# Side-chain replacements in a minibinder against ADP-ribose pyrophosphatase

The target is an ADP-ribose pyrophosphatase from Pseudomonadota, possibly a single domain of the enzyme. The binder is a 75-residue minibinder.

Target sequence: MKCGFVHWNNPIPVVAAIVEHDGDIALIQNVGWPDNWFGLVTGFLESGEMPAEAVLREVEEEIGLQATLQSYVGMYEFYRSNQLIIAYHVTVESHEVNLDRHEIADQKWVPITEVQPWSAGTGKALRDWLKTKGIDRDLEEFGTTNT

Starting binder sequence: NRELIENFFRKSLEALRRFIRELREAAADGGDGADAFAADDDDDDDDDAGSAAYRIYRLMRKLMFKLWMFLDMLL

Modelled complex:
Amino acid sequence: MKCGFVHWNNPIPVVAAIVEHDGDIALIQNVGWPDNWFGLVTGFLESGEMPAEAVLREVEEEIGLQATLQSYVGMYEFYRSNQLIIAYHVTVESHEVNLDRHEIADQKWVPITEVQPWSAGTGKALRDWLKTKGIDRDLEEFGTTNT
Amino acid sequence: NRELIENFFRKSLEALRRFIRELREAAADGGDGADAFAADDDDDDDDDAGSAAYRIYRLMRKLMFKLWMFLDMLL
């Protein structure tokens, strides 16, 4: 029955969270990333899970905070890895993270008045969300670090 | 890029080994009760969700996802 299995090459759905608390955005560094790489909380959409549920779960798993869904931001792509990125804005109750150190090496809070969106992956979601706050910033190369 | 990829794999393996060690230590630390895993289980909502094998599998899946993202960002 092996010949009954078909790879349809559909994009793999992933969720991304713009995590806000009191005007700051959480950026994280995954284990193994260079010291200057910080990006959004992301993860796979799981079987039987709605994207909004997945994004709240990933925030809790990775940074240990319960989040409230605020808005849908948009759909984007990780070009090379054939992934559909479904991005949301969420808020959390505090800055006191509890990182899952098996996946997350570091985390920082960056004020929305300073955060710099990036051109690769989820950076377009951040740029678009900032526009809804009246902040219009150009995309910069990922890895410039102190967004 | 070779050094960045090698570092990613090394750090990922370290994280996985640490996770497995922590699971073994948690099992041993529950030893005052006969089976700490069974003692705090409310009922059968998620039969396999708490098993050591399933938790290792989930971490491996997440690290693979982060590898794909890392390669996408690197290239």

The site on the target combines largely nonpolar strand residues (Ile12, Val14, Phe44, Phe78), loops bearing Trp33, Trp37 and His102, and an acidic patch (Glu46, Glu58, Glu61, Glu62, Glu103). The binder meets it with its first and third helices. All structures and binding effects here are computed and await experimental testing. Each variant is built on, and compared with, the best design so far, called the incumbent.

## M69S + D72F

In the binder's third helix, Met69 packs against the target's Trp33 and Phe78, while Asp72 touches Phe78 and hydrogen-bonds to Ser81 and the Arg80 backbone. Replacing them with serine and phenylalanine is predicted to weaken binding. Ser69 gains a hydrogen bond to the target's Gln83 but leaves the aromatic rings, and Phe72 rests on Arg80 and Ser81 without hydrogen bonds. Either loss could be responsible.

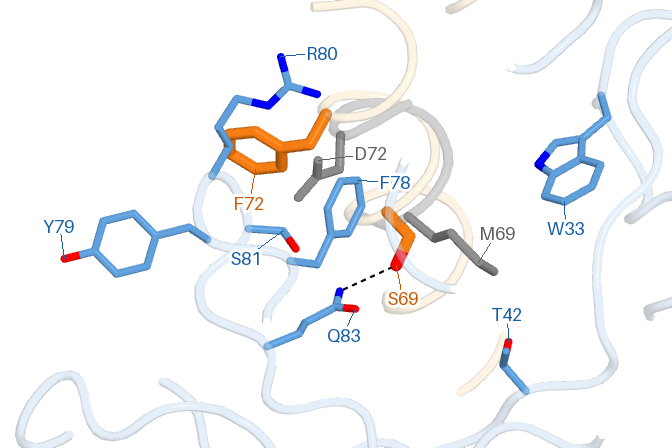
M69S + D72F near the target's Trp33, Phe78, Arg80, Ser81 and Gln83, with old side chains gray, new ones orange and target residues blue. Each close-up shows one of several predicted models, with close polar atoms joined by dashes; the text follows the consensus of the predictions, so the two can differ.

## F8I + E22N + M73W

The binder's Phe8 lies on the target's Gly32 and Trp33, Glu22 hydrogen-bonds to His102, and Met73 sits among Trp37, Phe78, Ala120 and Phe142. The variant scores far below the incumbent and has no reliable bound structure. Tryptophan may be too bulky for the space around position 73, although the other replacements could matter as much.

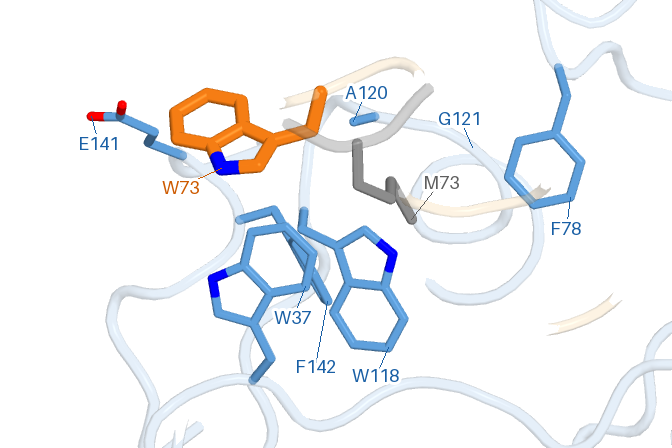
M73W near the target's Trp37, Phe78, Ala120 and Phe142, with the variant laid onto the earlier design's pose.

## F19E + F65V

Binder Phe19 contacts the target's His102, and binder Phe65 spreads across Val14, Thr42, Gly43, Phe44 and Gln83. Predicted affinity is much lower with glutamate and valine in their places, and the placement of the binder becomes uncertain. Removing both rings plausibly costs too much nonpolar contact.

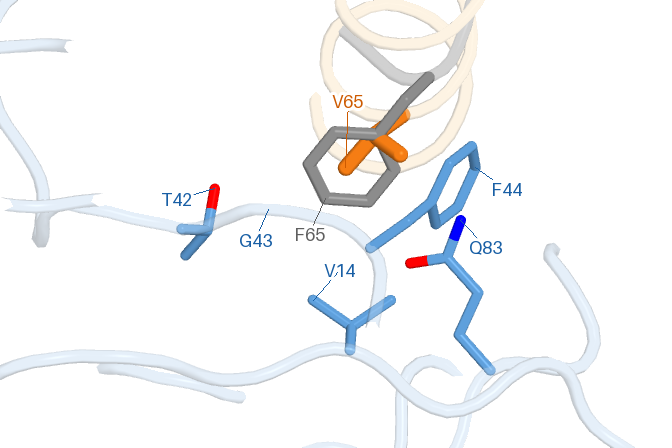
F65V beside the target's Val14, Thr42, Gly43, Phe44 and Gln83.

## N7Y + F19S + D72W

The binder's Asn7 only grazes the target's Gly32, whereas Phe19 rests on His102 and Asp72 bonds to Arg80 and Ser81. This combination is expected to reduce affinity sharply. No dependable complex emerges, but serine cannot cover a ring as phenylalanine does, and tryptophan lacks aspartate's acceptor oxygens.

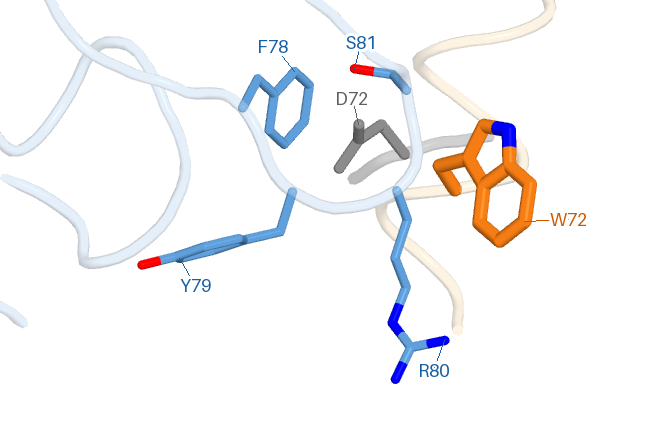
D72W beside the target's Phe78, Tyr79, Arg80 and Ser81.

## L63S

Leu63, in the binder's third helix, has only marginal contact with the target's His102. Serine here is predicted to weaken binding and leaves the pose in doubt. So small a contact does not explain the result; the leucine may instead support the binder's own fold.

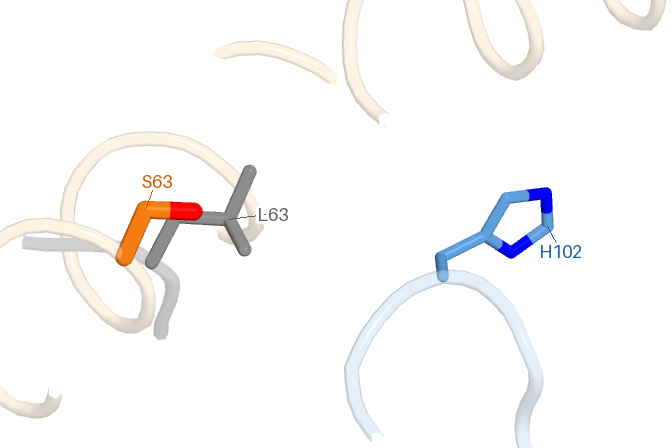
L63S near the target's His102.

## R18D

Arg18, in the binder's first helix, hydrogen-bonds to the backbone of the target's Arg101. With aspartate, predicted affinity is higher, and the variant becomes the incumbent. Asp18 makes no persistent contact with the target, so the gain may be electrostatic: a negative charge should suit the neighbourhood of Arg101 better than a positive one.

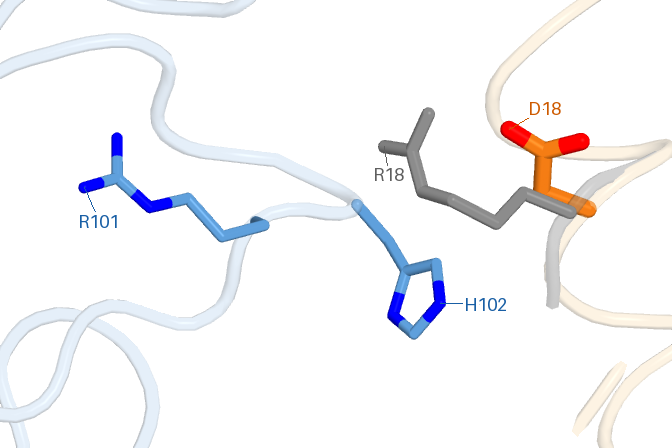
R18D near the target's Arg101 and His102.

## L4K + L74M + L75Q

The binder's Leu4, Leu74 and Leu75 touch the target's Pro34, Trp37 and Arg80, respectively. The variant replacing all three scores far below the incumbent, without a trustworthy pose. Lysine may be a poor partner for the nonpolar proline ring, but its effect cannot be separated from the others.

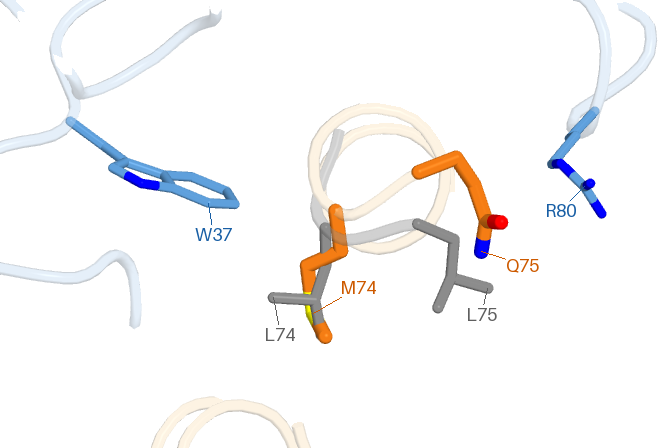
L74M + L75Q near the target's Trp37 and Arg80.

## A15Y + F19I + L75D

Binder Ala15 and Phe19 both lie against the target's His102, and Leu75 against Arg80. These replacements are predicted to weaken binding greatly, and no convincing complex results. A tyrosine in the space of an alanine could crowd His102, while isoleucine would reshape the adjoining contact.

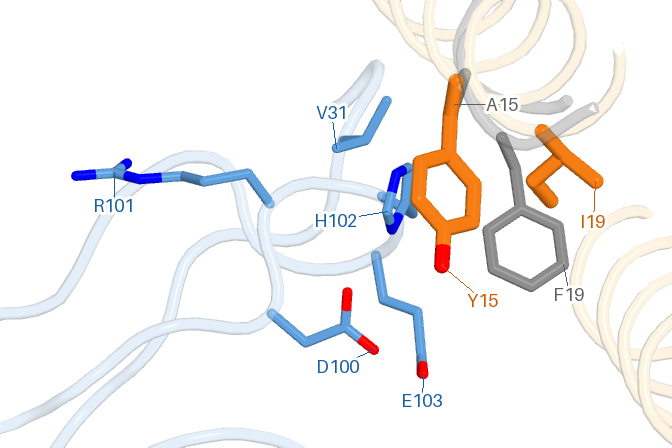
A15Y + F19I near the target's Arg101, His102 and Glu103, with the variant laid onto the earlier design's pose.

## W68M + F70M + L75Q

The binder's Trp68 contacts the target's Ile12 and Ser81, Phe70 lies against Trp33 and Trp37, and Leu75 touches Arg80. The new set is expected to enhance affinity and is carried forward. Met68 only brushes the target, Met70 retains both tryptophans, and position 75 adds a backbone hydrogen bond to Arg80. Binder Phe8 also reaches the target's Val31. Flexible methionines may let the helix settle more easily, though no replacement can be credited alone.

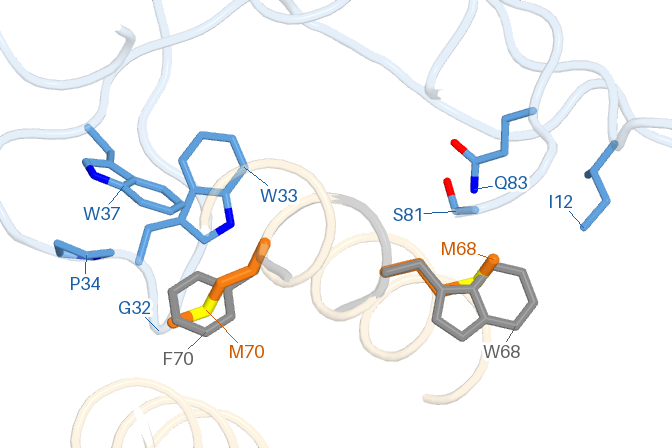
W68M + F70M near the target's Ile12, Trp33, Trp37 and Ser81.

## E22Y

Binder Glu22 hydrogen-bonds to the target's His102. Tyrosine at this position gives a much lower predicted affinity. It finds no stable partner, and farther away the binder's Met73 loses the target's Ala120 while Met69 gains Thr42. The carboxylate probably helps hold the first helix against the histidine.

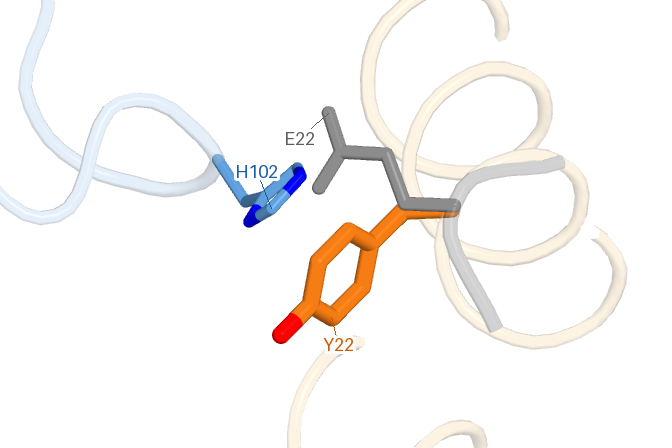
E22Y near the target's His102.

## L59F + L63A + L74H

Binder Leu59 rests on the target's His102, Leu63 skims the same residue, and Leu74 lies on Trp37. The variant scores well below the incumbent, by a large margin. Phe59 and His74 keep their partners, but Ala63 loses contact. The binder's Lys66 also gives up its salt bridge and packing with the target's Glu103, a loss that a new bridge from binder Lys62 to target Glu62 may not offset.

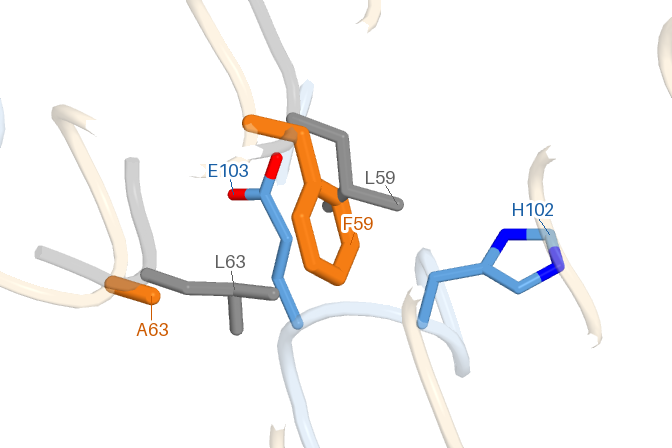
L59F + L63A near the target's His102 and Glu103.

## D40H

Asp40 lies in a binder loop and has no lasting contact with the target. Histidine leaves predicted affinity essentially unchanged, so the incumbent stays. The new side chain is likewise out of contact, which probably explains the indifference.

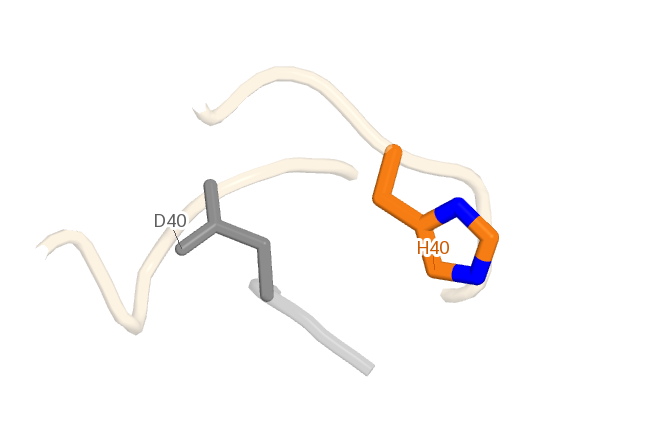
D40H, with the old binder laid onto the new pose and no target residue close enough to draw.

## A15S + F65L

Binder Ala15 touches the target's His102, and Phe65 covers the strand surface around Val14 and Phe44. Serine and leucine together are predicted to strengthen binding, making this the new incumbent. Ser15 keeps the contact and adds a hydrogen bond to the His102 backbone. Leu65 retains Val14, Gly43 and Phe44 but releases Thr42 and Gln83. The binder's Lys66 and Met68 form backbone hydrogen bonds to the target's Trp33 and Ser81, respectively, while Asp72 loses its bond to Arg80. The added hydroxyl, a reseating of the third helix, or both may account for the gain.

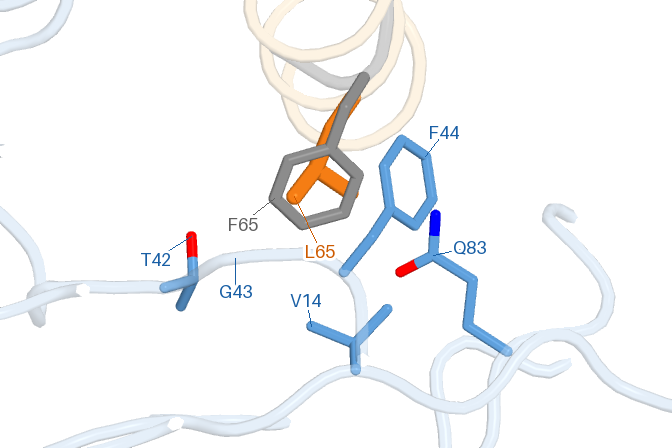
F65L beside the target's Val14, Thr42, Gly43, Phe44 and Gln83.

## L59W + R61Q + L65I

The binder's Leu59 contacts the target's His102, Arg61 touches Phe44 and pairs with Glu46, and Leu65 sits on the strands. A large reduction in affinity is expected, and the binding mode is unresolved. Glutamine cannot form the salt bridge, tryptophan adds considerable bulk, and β-branched isoleucine suits a helix less well than leucine; any of these could contribute.

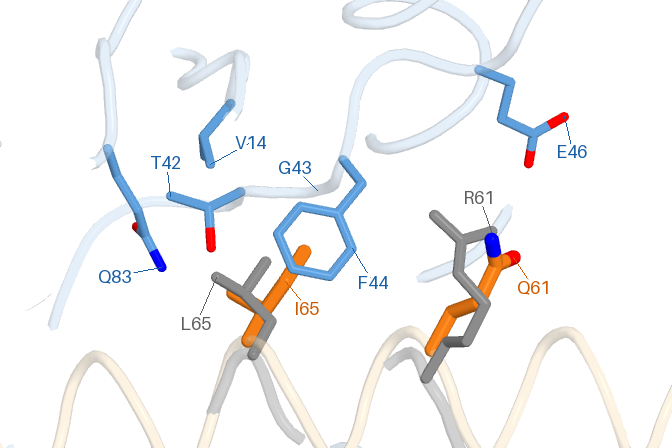
R61Q + L65I near the target's Val14, Gly43, Phe44 and Glu46.

## L59H + M69L + D72L

Binder Leu59 lies on the target's His102, Met69 contacts Trp33, Thr42 and Phe78, and Asp72 hydrogen-bonds to Ser81. The variant scores below the incumbent. His59 stays on His102 and Leu69 keeps both aromatic partners, but Leu72 touches only Phe78. The binder's Met68 also loses its backbone bond to the target's Ser81, suggesting that this end of the helix is less securely held.

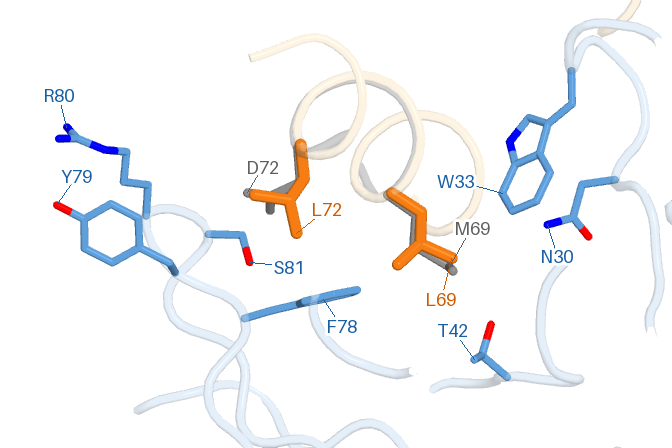
M69L + D72L near the target's Trp33, Thr42, Phe78 and Ser81.

## L65V + D72M

The binder's Leu65 contacts the target's Val14, Gly43 and Phe44, and Asp72 bonds to both the side chain and backbone of Ser81. Predicted affinity is lower with this pair. The shorter Val65 no longer reaches Val14, Met72 touches Phe78 and Ser81 without hydrogen bonding, and binder Met68 shifts from Ser81 to Phe44. Poorer filling and lost polar contacts are both plausible causes.

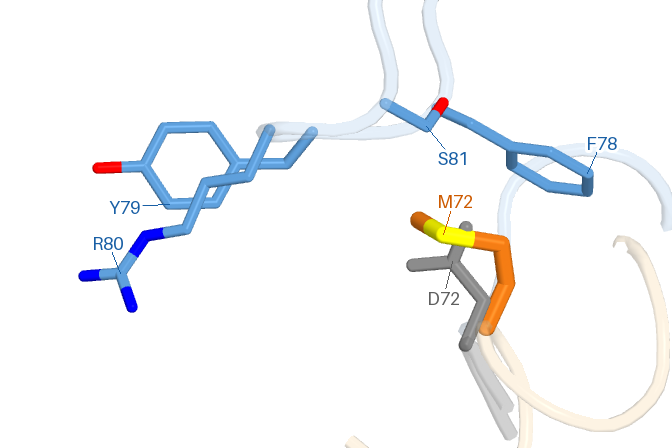
D72M beside the target's Phe78, Tyr79, Arg80 and Ser81.

## M69L

Here only binder Met69, which lies against the target's Trp33, Thr42 and Phe78, is replaced. The variant scores level with the incumbent and is not adopted. Leucine, similar in size and also nonpolar, preserves these contacts. The earlier decline with L59H + M69L + D72L therefore more likely comes from position 59 or 72.

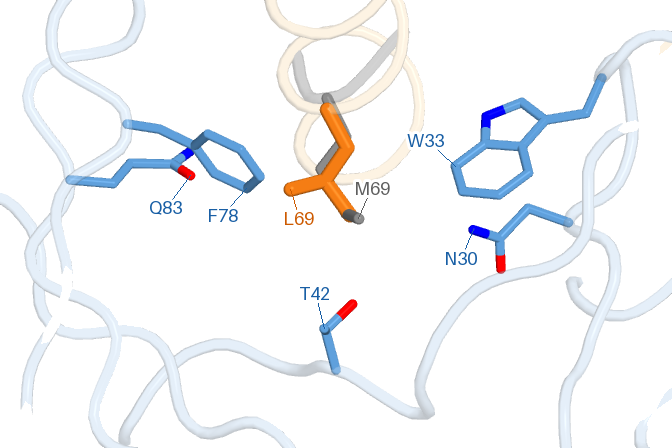
M69L among the target's Trp33, Thr42 and Phe78.

## D40H

The replacement of the binder's loop residue Asp40, still clear of the target, is repeated on the present incumbent. Predicted binding is about the same, and aspartate is retained. His40 again forms no sustained contact.

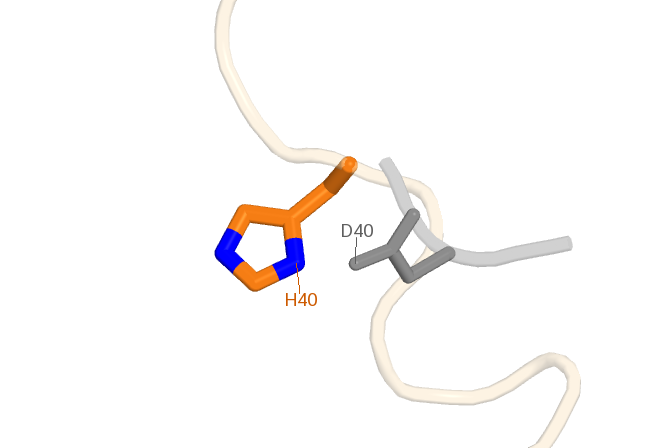
D40H, shown with the old binder laid onto the new pose and no target residue within drawing range.

## The resulting design

The best design carries A15S + R18D + F65L + W68M + F70M + L75Q. It scores far above the starting binder, and its interface is predicted with confidence.

Final binder sequence: NRELIENFFRKSLESLRDFIRELREAAADGGDGADAFAADDDDDDDDDAGSAAYRIYRLMRKLMLKLMMMLDMLQ

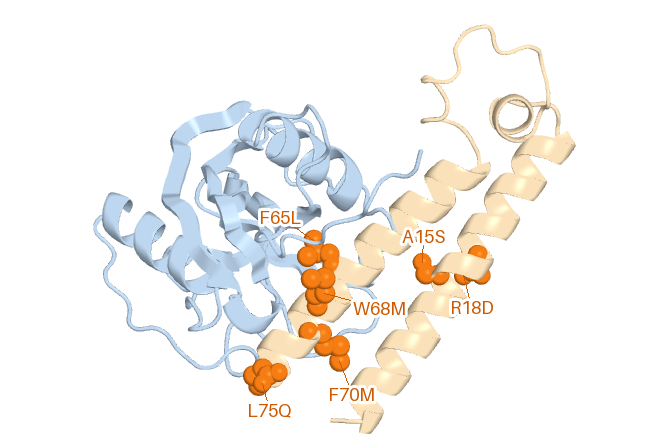
The whole final complex, with the target pale blue, the binder pale orange and side chains that differ from the start as orange spheres.

## What the predictions favor

The third helix carries most of the interface. The predictions favor medium-sized nonpolar side chains there: leucine at binder position 65 over the target's Val14 and Phe44, methionine or leucine at 69 against Trp33 and Phe78, and methionines at 70 and 73 beside Trp37. Methionine also serves at 68 and glutamine at 75. The binder's Arg58, Arg61, Lys62 and Lys66 complement the acidic patch, and Asp72 supplies hydrogen bonds to the target's Ser81.

Around the target's His102, the favored arrangement is a small residue at binder position 15, a carboxylate at 22, Phe19 and Leu59 for packing, and Leu63 nearby. Aspartate is preferred to arginine at 18. Binder Leu4 and Phe8 cover the target's loop from Val31 to Pro34, while position 40 appears to matter little.

The clearest replacements to avoid are tyrosine at binder position 22 and serine at 63, each unfavorable alone. Nonpolar residues at 72, β-branched residues at 65, and any replacement of Phe19 or Leu59 appear only in variants predicted to bind more weakly, but always alongside other changes, so these cautions are less certain.